Walking a minibinder across a cupredoxin-like domain

The target was an EfeO-type cupredoxin-like domain-containing protein from Ignavibacteria, and the chain used here may be one domain of a larger protein. Cupredoxin-like domains are compact folds built mainly from beta strands. The binder was a minibinder of 86 residues, made of helices joined by short loops. Every structure and every outcome below was computed; nothing was tested in a laboratory, so whether any of these designs truly binds is unknown.

Target sequence: MKNLIFVFSFFFFSGMLYAQADTTIILNEDVENFAVPEELEIEVGKTVKFMTTGAEFRILILDAFDIFENEDSNVTIDLNSDSPESAIYKLKKRATSIEKIYFIFCITNNTWIEAPPRIVLNAAR

Starting design: MSVLELLDRAEELLEEESKDELIEVVRRVYRPYPDSEVAAILASIALAPASTPEDNEEEIEYIKKKFREAAKKMKKEVKKREKENQ

Predicted structure:
Amino acid sequence: MKNLIFVFSFFFFSGMLYAQADTTIILNEDVENFAVPEELEIEVGKTVKFMTTGAEFRILILDAFDIFENEDSNVTIDLNSDSPESAIYKLKKRATSIEKIYFIFCITNNTWIEAPPRIVLNAAR
Amino acid sequence: MSVLELLDRAEELLEEESKDELIEVVRRVYRPYPDSEVAAILASIALAPASTPEDNEEEIEYIKKKFREAAKKMKKEVKKREKENQ
């Protein structure tokens, strides 16, 4: 009985660890351009997710297939206090580096960015 | 379609409720000019939640004014560079 309880708890804990991304972009309504970091440098094959600290955001990533594996042409992400984290996106393996500018609208403040944030995908090593 | 034609089309779409077409115009401006103020403003308009005109009339006119100002600057720069590159 006691050994079965430990095994059950281990499986729950391990499942929670698998939900982690290598890097998280934090969305904050009080930061210029909303994204922290504003410019993310990341290596091919790593994973990223977006997370809000509570405000409501909508994110648009145009031509997402340029940078993310298994993505369509455009990706829209809605974040709020009920759904504070995005899916986990895996960076596409590429021979050349690329910069990807994306757009954020803060629904809570009814405001947009004039200098959009970016992801800098460094080529495979 | 030239960036000048895309900017004129975007202005038409701002007077219509055509966010899907607006996103496509943003994409086409974005590809050659991804960090432009125009792309950011148009993307913001496309991403904004739907609401009644009476509730957001002042904000809608503000956003359209910002677009027109940014587009005017971009049109002038494009035209100037075309003359210089002849």

The site on the target was mostly a greasy surface with charges around it. Its strands supplied Leu60, Ile101, Phe103, Ile104, Phe105 and Trp112, along with the positively charged Arg58 and Lys100. Nearby lay the acidic residues Asp63, Asp66 and Glu114, and the polar Asn110.

The starting design met this surface mainly with its second and third helices. On helix 2, the binder's Arg27 and Arg31 paired with the target's Asp63, while Tyr30 lay over Leu62, Ile101 and Phe103. On helix 3, Ala40 and Ala43 sat against Phe103, Ser44 met Trp112, and Leu47 reached into the greasy center. From helix 4, Ile63 touched Trp112 and Lys66 paired with Glu114. One feature looked awkward: the binder's Glu37 sat close to the target's Glu114, and both are negative. This design was the first current lead.

Trial 1 made the substitution Ile41Glu on helix 3. By the model, the variant was far less likely to bind, and the current lead was kept. Ile41 had no lasting contact with the target, and the model gave no dependable placement for the variant. The contacts therefore didn't explain the drop, though putting a charge where a greasy side chain had been was probably disruptive.

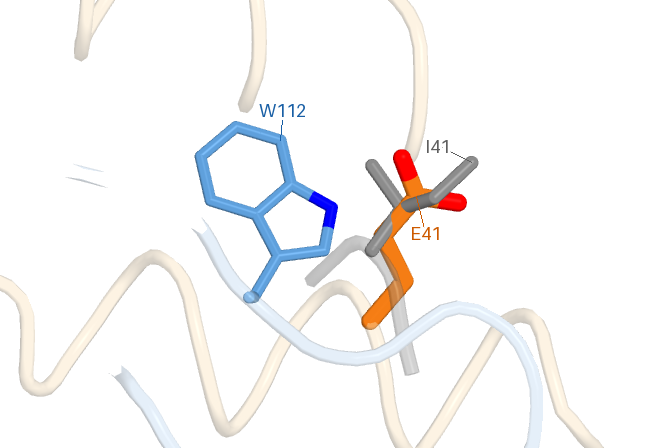
Close-up of Ile41Glu with the target's Trp112; the old side chain is gray, the new one orange and the target's residue blue. These views use one predicted model apiece and draw its polar contacts as dashes; the description keeps to bonds found in a majority of the models.

Trial 2 made the substitution Arg31Trp on helix 2. It was far inferior by the score, so Arg31 stayed. That arginine had rested against the target's Asp63 and formed a salt bridge with it. No reliable pose emerged for the variant, but tryptophan carries no charge and could not have kept the salt bridge, which probably counted against it.

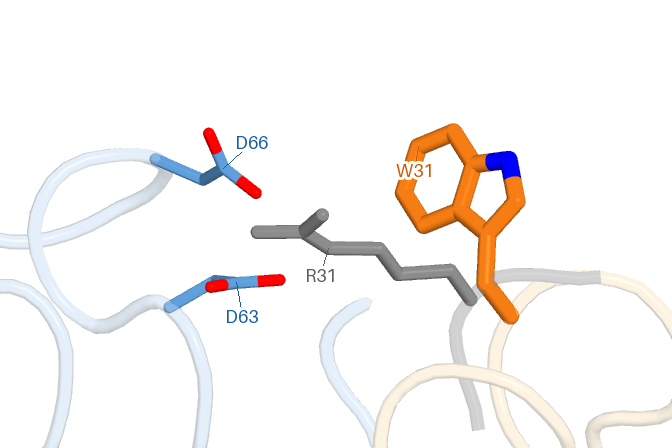
Close-up of Arg31Trp, laid onto the earlier design's pose, with the target's Asp63 and Asp66.

Trial 3 turned to the loop between helices 2 and 3 with Pro34Val. The substitution was predicted to weaken binding by a large margin, and the lead was unchanged. Pro34 had only grazed the target's Ile101 and Phe103, so little direct contact was at stake. Proline stiffens a backbone and valine does not, which may be why the variant had no trustworthy placement.

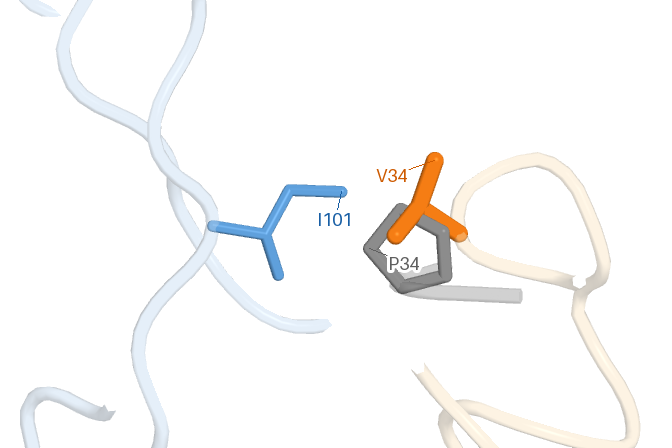
Close-up of Pro34Val, laid onto the earlier design's pose, with the target's Ile101.

Trial 4 made the substitution Leu47Glu on helix 3. The model rated the variant far less likely to bind, and Leu47 was retained. The leucine side chain had nestled among the target's Arg58, Leu60, Phe103 and Phe105, while its backbone hydrogen-bonded to Arg58. The variant's position could not be predicted with confidence. A negative charge is poorly suited to a largely greasy pocket, and that was the likely problem, even with Arg58 nearby.

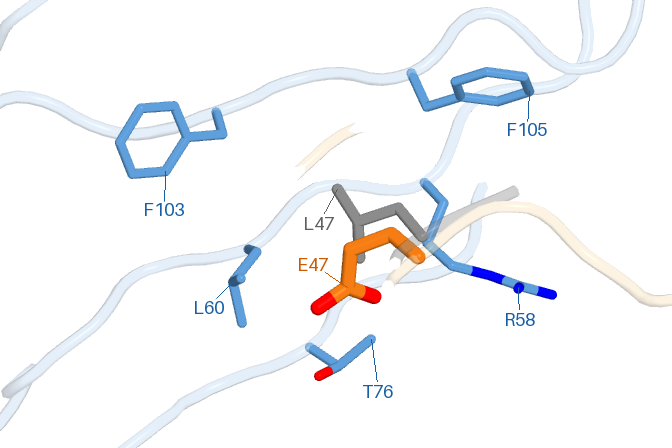
Close-up of Leu47Glu, laid onto the earlier design's pose, with the target's Arg58, Leu60, Thr76, Phe103 and Phe105.

Trial 5 made the substitution Ser44Pro, also on helix 3. By the score it was far inferior, and the lead kept its serine. Ser44 had sat against the target's Trp112. The model could not settle on a pose for the variant. Proline fits badly inside a helix, so the damage may have been to the binder's own shape.

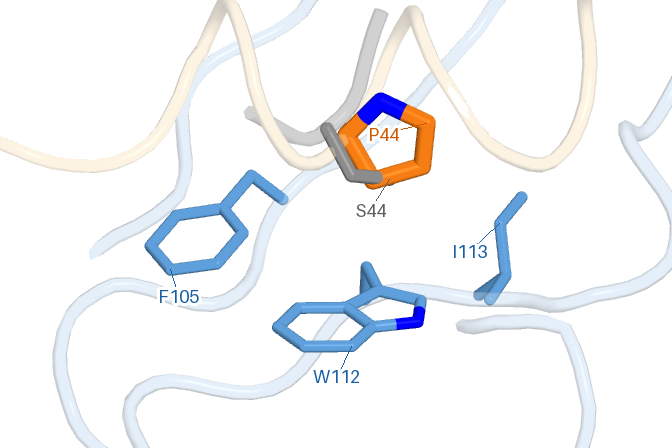
Close-up of Ser44Pro with the target's Phe105, Trp112 and Ile113.

Trial 6 returned to the loop with Pro34Ile. Binding was predicted to be much weaker, and Pro34 remained in the lead. The proline's touch on the target's Ile101 and Phe103 had been slight, and the variant's placement was too uncertain to compare. Isoleucine is greasy enough for such neighbors, so the loss of proline's stiffness was again a plausible cause.

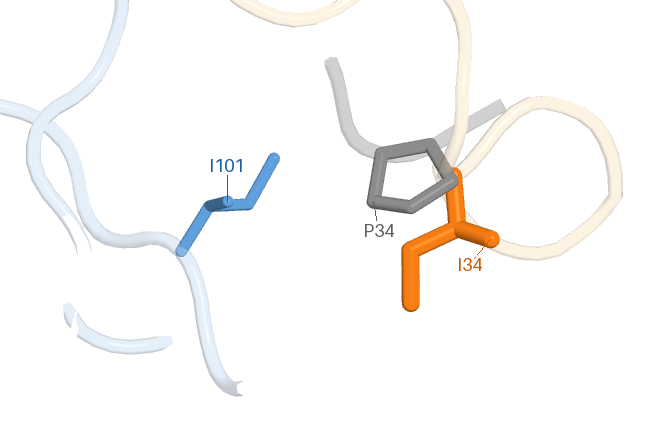
Close-up of Pro34Ile with the target's Ile101.

Trial 7 made the substitution Pro34Trp at the same loop position. The variant was far less likely to bind, by the model, and the lead stood. Here a pose was available, but the binder had moved and Trp34 held no lasting contact with the target. Elsewhere, Tyr30 lost its side-chain hydrogen bond to the backbone of the target's Ile101, Asp35 came away from Ile101, and Glu37 was no longer near Glu114. The large ring gained nothing that offset these losses, and proline's stiffness was gone here too.

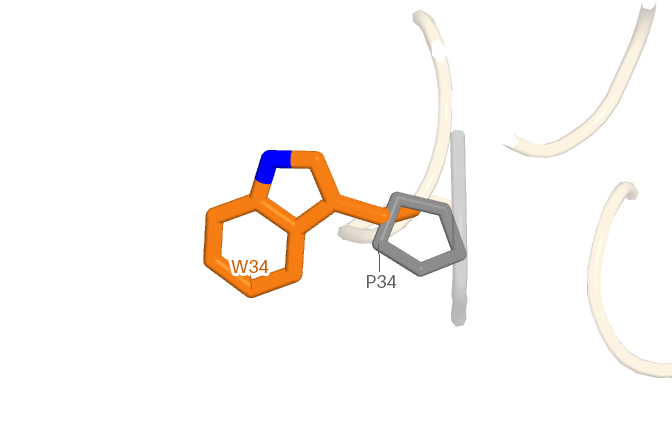
Close-up of Pro34Trp, with the old binder laid onto the new pose and no target residue close enough to be drawn.

Trial 8 made the substitution Arg31Lys on helix 2. It came out far inferior by the score, and the arginine was kept. Lys31 preserved the salt bridge with the target's Asp63 but not the closer packing against it. Asp35 gained a salt bridge with the target's Arg118, while Tyr30 lost its hydrogen bond to Ile101 and Asp35 lost its contact there. Positive charge alone was apparently not enough; arginine's larger, flatter end group may have suited the spot better.

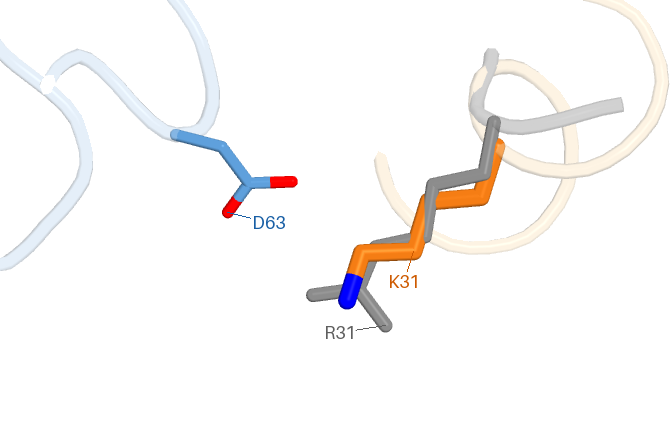
Close-up of Arg31Lys with the target's Asp63.

Trial 9 made the substitution Ser44Asn on helix 3. Its predicted binding was plainly weaker, though not drastically so, and the lead retained Ser44. Asn44 still sat against the target's Trp112, and its side chain added a hydrogen bond to the backbone of Ile113. Asp35 also gained a salt bridge with Arg118. On paper these were gains, so the contacts didn't explain the result. Asparagine's greater bulk may have carried a cost.

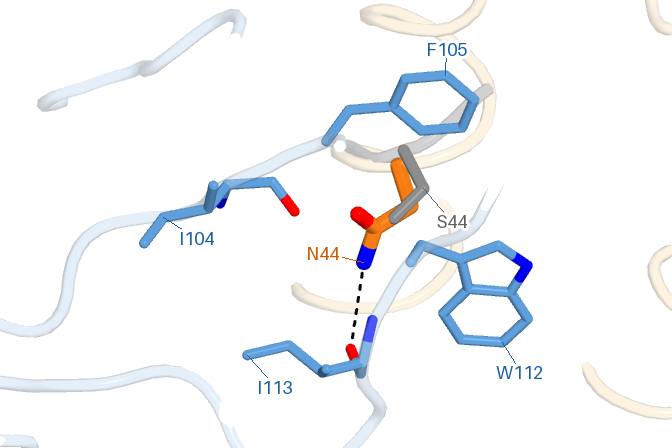
Close-up of Ser44Asn with the target's Ile104, Phe105, Trp112 and Ile113.

Trial 10 made the substitution Leu47Phe on helix 3. The model considered it far less likely to bind, and Leu47 stayed in place. The leucine had filled the space beside the target's Arg58, Leu60, Phe103 and Phe105; the variant had no dependable pose. Phenylalanine is greasy too, so polarity was not the issue. Its larger, rigid ring probably fitted less well.

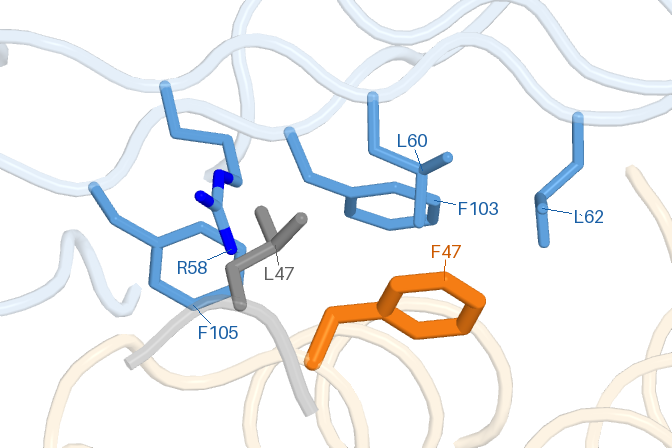
Close-up of Leu47Phe with the target's Arg58, Leu60, Leu62, Phe103 and Phe105.

Trial 11 made the substitution Ala40Leu, nearer the start of helix 3. Binding was predicted to weaken greatly, and the alanine was kept. Ala40 had lain against the target's Phe103. No firm placement was found for the variant. Leucine is greasy but much larger, so crowding was a reasonable suspicion.

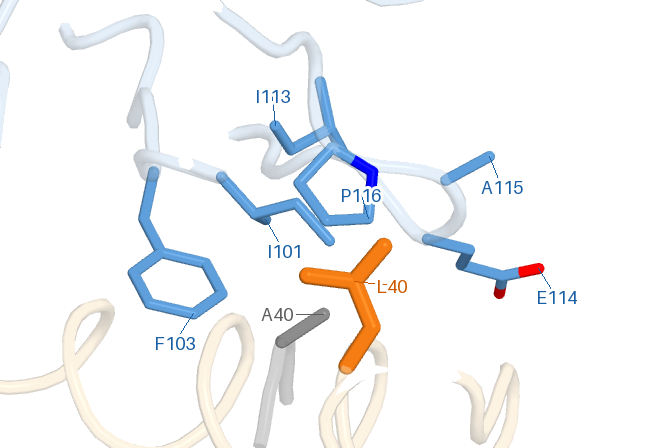
Close-up of Ala40Leu, laid onto the earlier design's pose, with the target's Ile101, Phe103, Ile113, Glu114, Ala115 and Pro116.

Trial 12 made the substitution Ala43Ile on the same helix. By the score the variant was far inferior, leaving the lead as it was. Ala43 had also rested on the target's Phe103, and the model could not place the variant reliably. The extra bulk of isoleucine may have been too much for a close approach between the helix and the target.

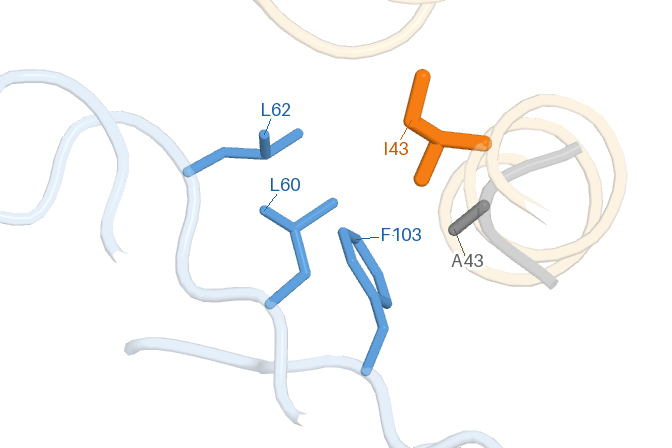
Close-up of Ala43Ile with the target's Leu60, Leu62 and Phe103.

Trial 13 made the substitution Ser44Gln on helix 3. The result was a design far less likely to bind, by the model, and Ser44 remained. Gln44 kept the contact with the target's Trp112, added one with Ile113, and placed a side-chain hydrogen bond on the backbone of Ile113. Meanwhile Tyr30 lost its hydrogen bond to Ile101, Asp35 lost its packing there, and Glu37 moved away from Glu114. The longer side chain may have won local contacts at the expense of those on helix 2 and the loop.

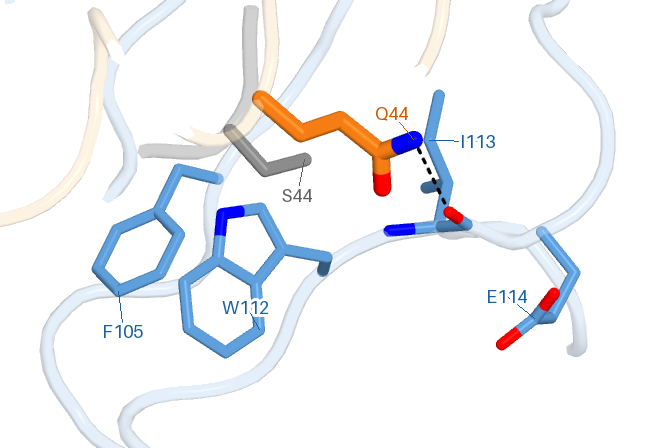
Close-up of Ser44Gln with the target's Phe105, Trp112, Ile113 and Glu114.

Trial 14 made the substitution Ala43Gly on helix 3. It was predicted to weaken binding severely, and Ala43 was retained. The alanine's small side chain had touched the target's Phe103; glycine has no side chain to do so. The variant also lacked a trustworthy pose. Glycine makes helices more flexible, which may have added to the loss.

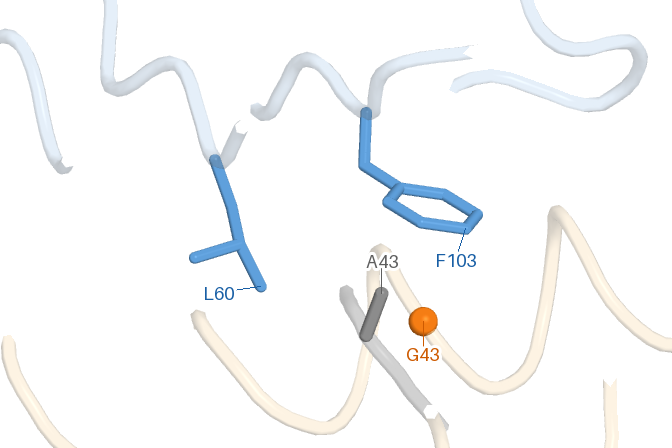
Close-up of Ala43Gly with the target's Leu60 and Phe103.

Trial 15 made the substitution Ser44Thr on helix 3. The score put it far below the current lead, which did not change. Thr44 kept the contact with the target's Trp112 and gained one with Phe105, so the listed contacts gave no reason for the drop. Threonine is slightly bulkier than serine, and that small difference may have mattered.

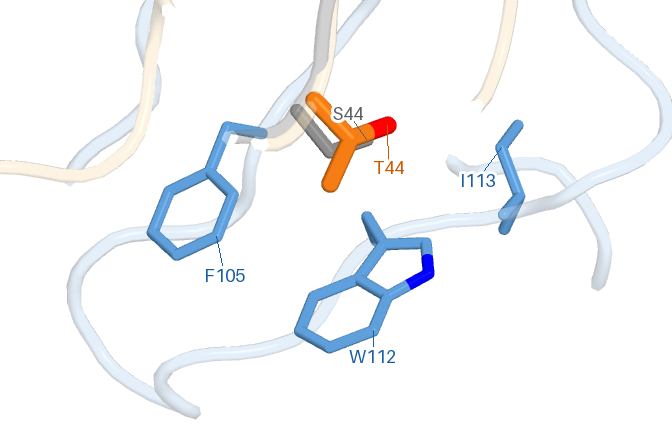
Close-up of Ser44Thr with the target's Phe105, Trp112 and Ile113.

Trial 16 made the substitution Tyr30Ala on helix 2. The model judged it far less likely to bind, and the tyrosine was kept. Tyr30 had covered the target's Leu62, Ile101 and Phe103, and its side chain had hydrogen-bonded to the backbone of Ile101. Alanine can offer neither the ring nor the hydrogen bond, which probably explains why no convincing pose was found.

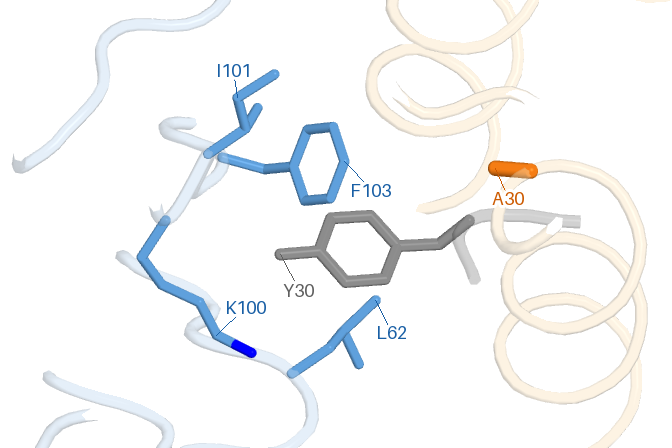
Close-up of Tyr30Ala, laid onto the earlier design's pose, with the target's Leu62, Lys100, Ile101 and Phe103.

Trial 17 made the substitution Arg31Ala, also on helix 2. It was far inferior by the score, and Arg31 stayed in the lead. The arginine's packing and salt bridge with the target's Asp63 were both beyond alanine's reach. The variant's pose was not dependable, but losing the charge was the likeliest cause.

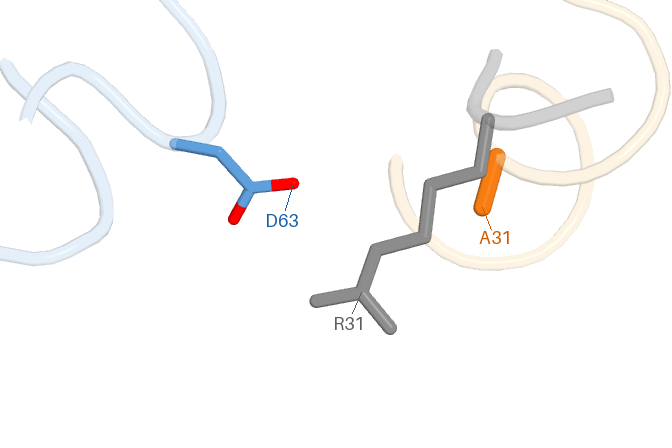
Close-up of Arg31Ala with the target's Asp63.

Trial 18 made the substitution Glu59Leu on helix 4. This variant was superior by the score, a plain gain, and it became the current lead. Glu59 had made only a passing contact with the target's Asn110, whereas Leu59 lay against both Asn110 and Phe105. Asp35 lost its contact with Ile101. A greasy side chain was probably a better partner than a charged one for Phe105.

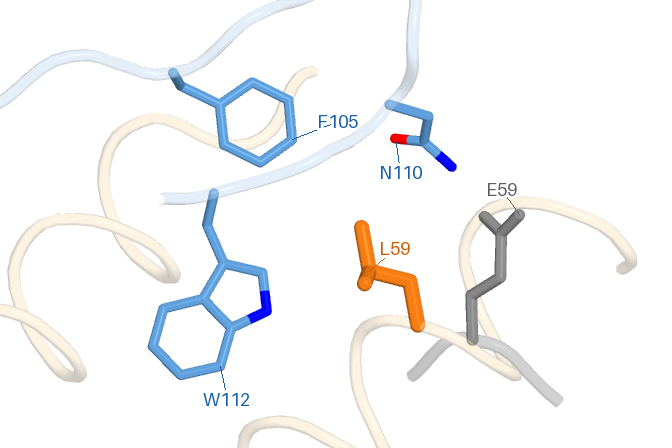
Close-up of Glu59Leu with the target's Phe105, Asn110 and Trp112.

Trial 19 kept Leu59 and made the substitution Pro49Phe at the end of helix 3. Binding was predicted to strengthen greatly, and the variant became the current lead. Pro49 had touched the target's Phe105 and Ile107, but Phe49 held no lasting contact of its own. Instead the whole binder shifted. Ile23 met Leu60, Arg27 reached Leu62, and Arg31 packed against Asp63. In exchange, Tyr30 lost its contacts with Ile101, including the hydrogen bond, and Ala40 left Phe103. The benefit seemed to come through the new pose, but the contacts didn't show how Phe49 brought it about.

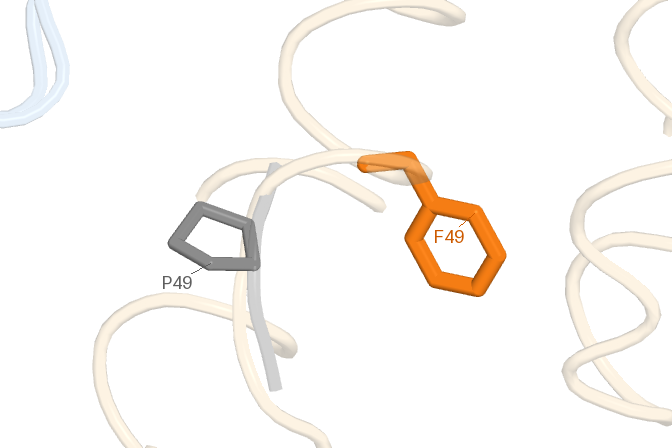
Close-up of Pro49Phe, with the old binder laid onto the new pose and no target residue close enough to be drawn.

The overall best was therefore the design carrying both Glu59Leu and Pro49Phe. It was predicted to bind far better than the starting design, and the model placed its interface with confidence.

Final design: MSVLELLDRAEELLEEESKDELIEVVRRVYRPYPDSEVAAILASIALAFASTPEDNEELIEYIKKKFREAAKKMKKEVKKREKENQ

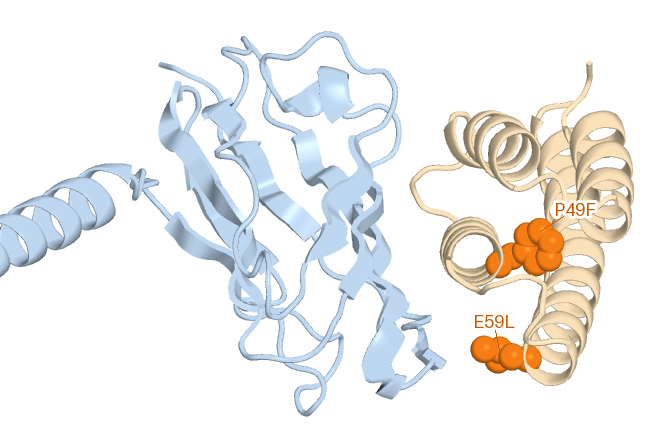
The whole final complex, with the target pale blue, the binder pale orange, and the side chains that differ from the start, Leu59 and Phe49, as orange spheres.

Taken together, the predictions favored a binder that set a greasy, closely fitted helix 3 against the target's strands. Leu47 was its center, touching Arg58, Leu60, Phe103, Ile104 and Phe105 in the final design. Both a charged and an aromatic replacement fared badly there, so a mid-sized greasy side chain looked best. Position 43 favored alanine over both larger and smaller choices, and position 40 favored alanine over leucine. Position 44 favored serine: every replacement tried was larger and scored lower, even those that gained contacts. In the final pose, Ser44 itself hydrogen-bonded to the backbone of Ile113.

On helix 2, the target's acidic Asp63 and Asp66 called for positive charge. Arg31 outperformed lysine, alanine and tryptophan, and it paired with both acids in the final design, despite lying near the positively charged Lys100. Arg27 supported it at Asp63. Position 30 favored tyrosine over alanine; its hydrogen bond to Ile101 was not essential, since the final design did without it. On helix 4, a greasy residue at position 59 suited the area around Phe105 and Asn110, while Tyr62, Ile63 and Lys66 lay against Trp112.

The predictions advised against placing a negative charge at positions 41 or 47, adding bulk to the small positions of helix 3, or replacing Pro34, whose value probably lay in shaping the loop. Two doubts remained. Phe49 was tried only alongside Leu59, and its help appeared indirect. The unsuccessful substitutions were all judged in the starting design, before the binder shifted, so they might fare differently in the final pose.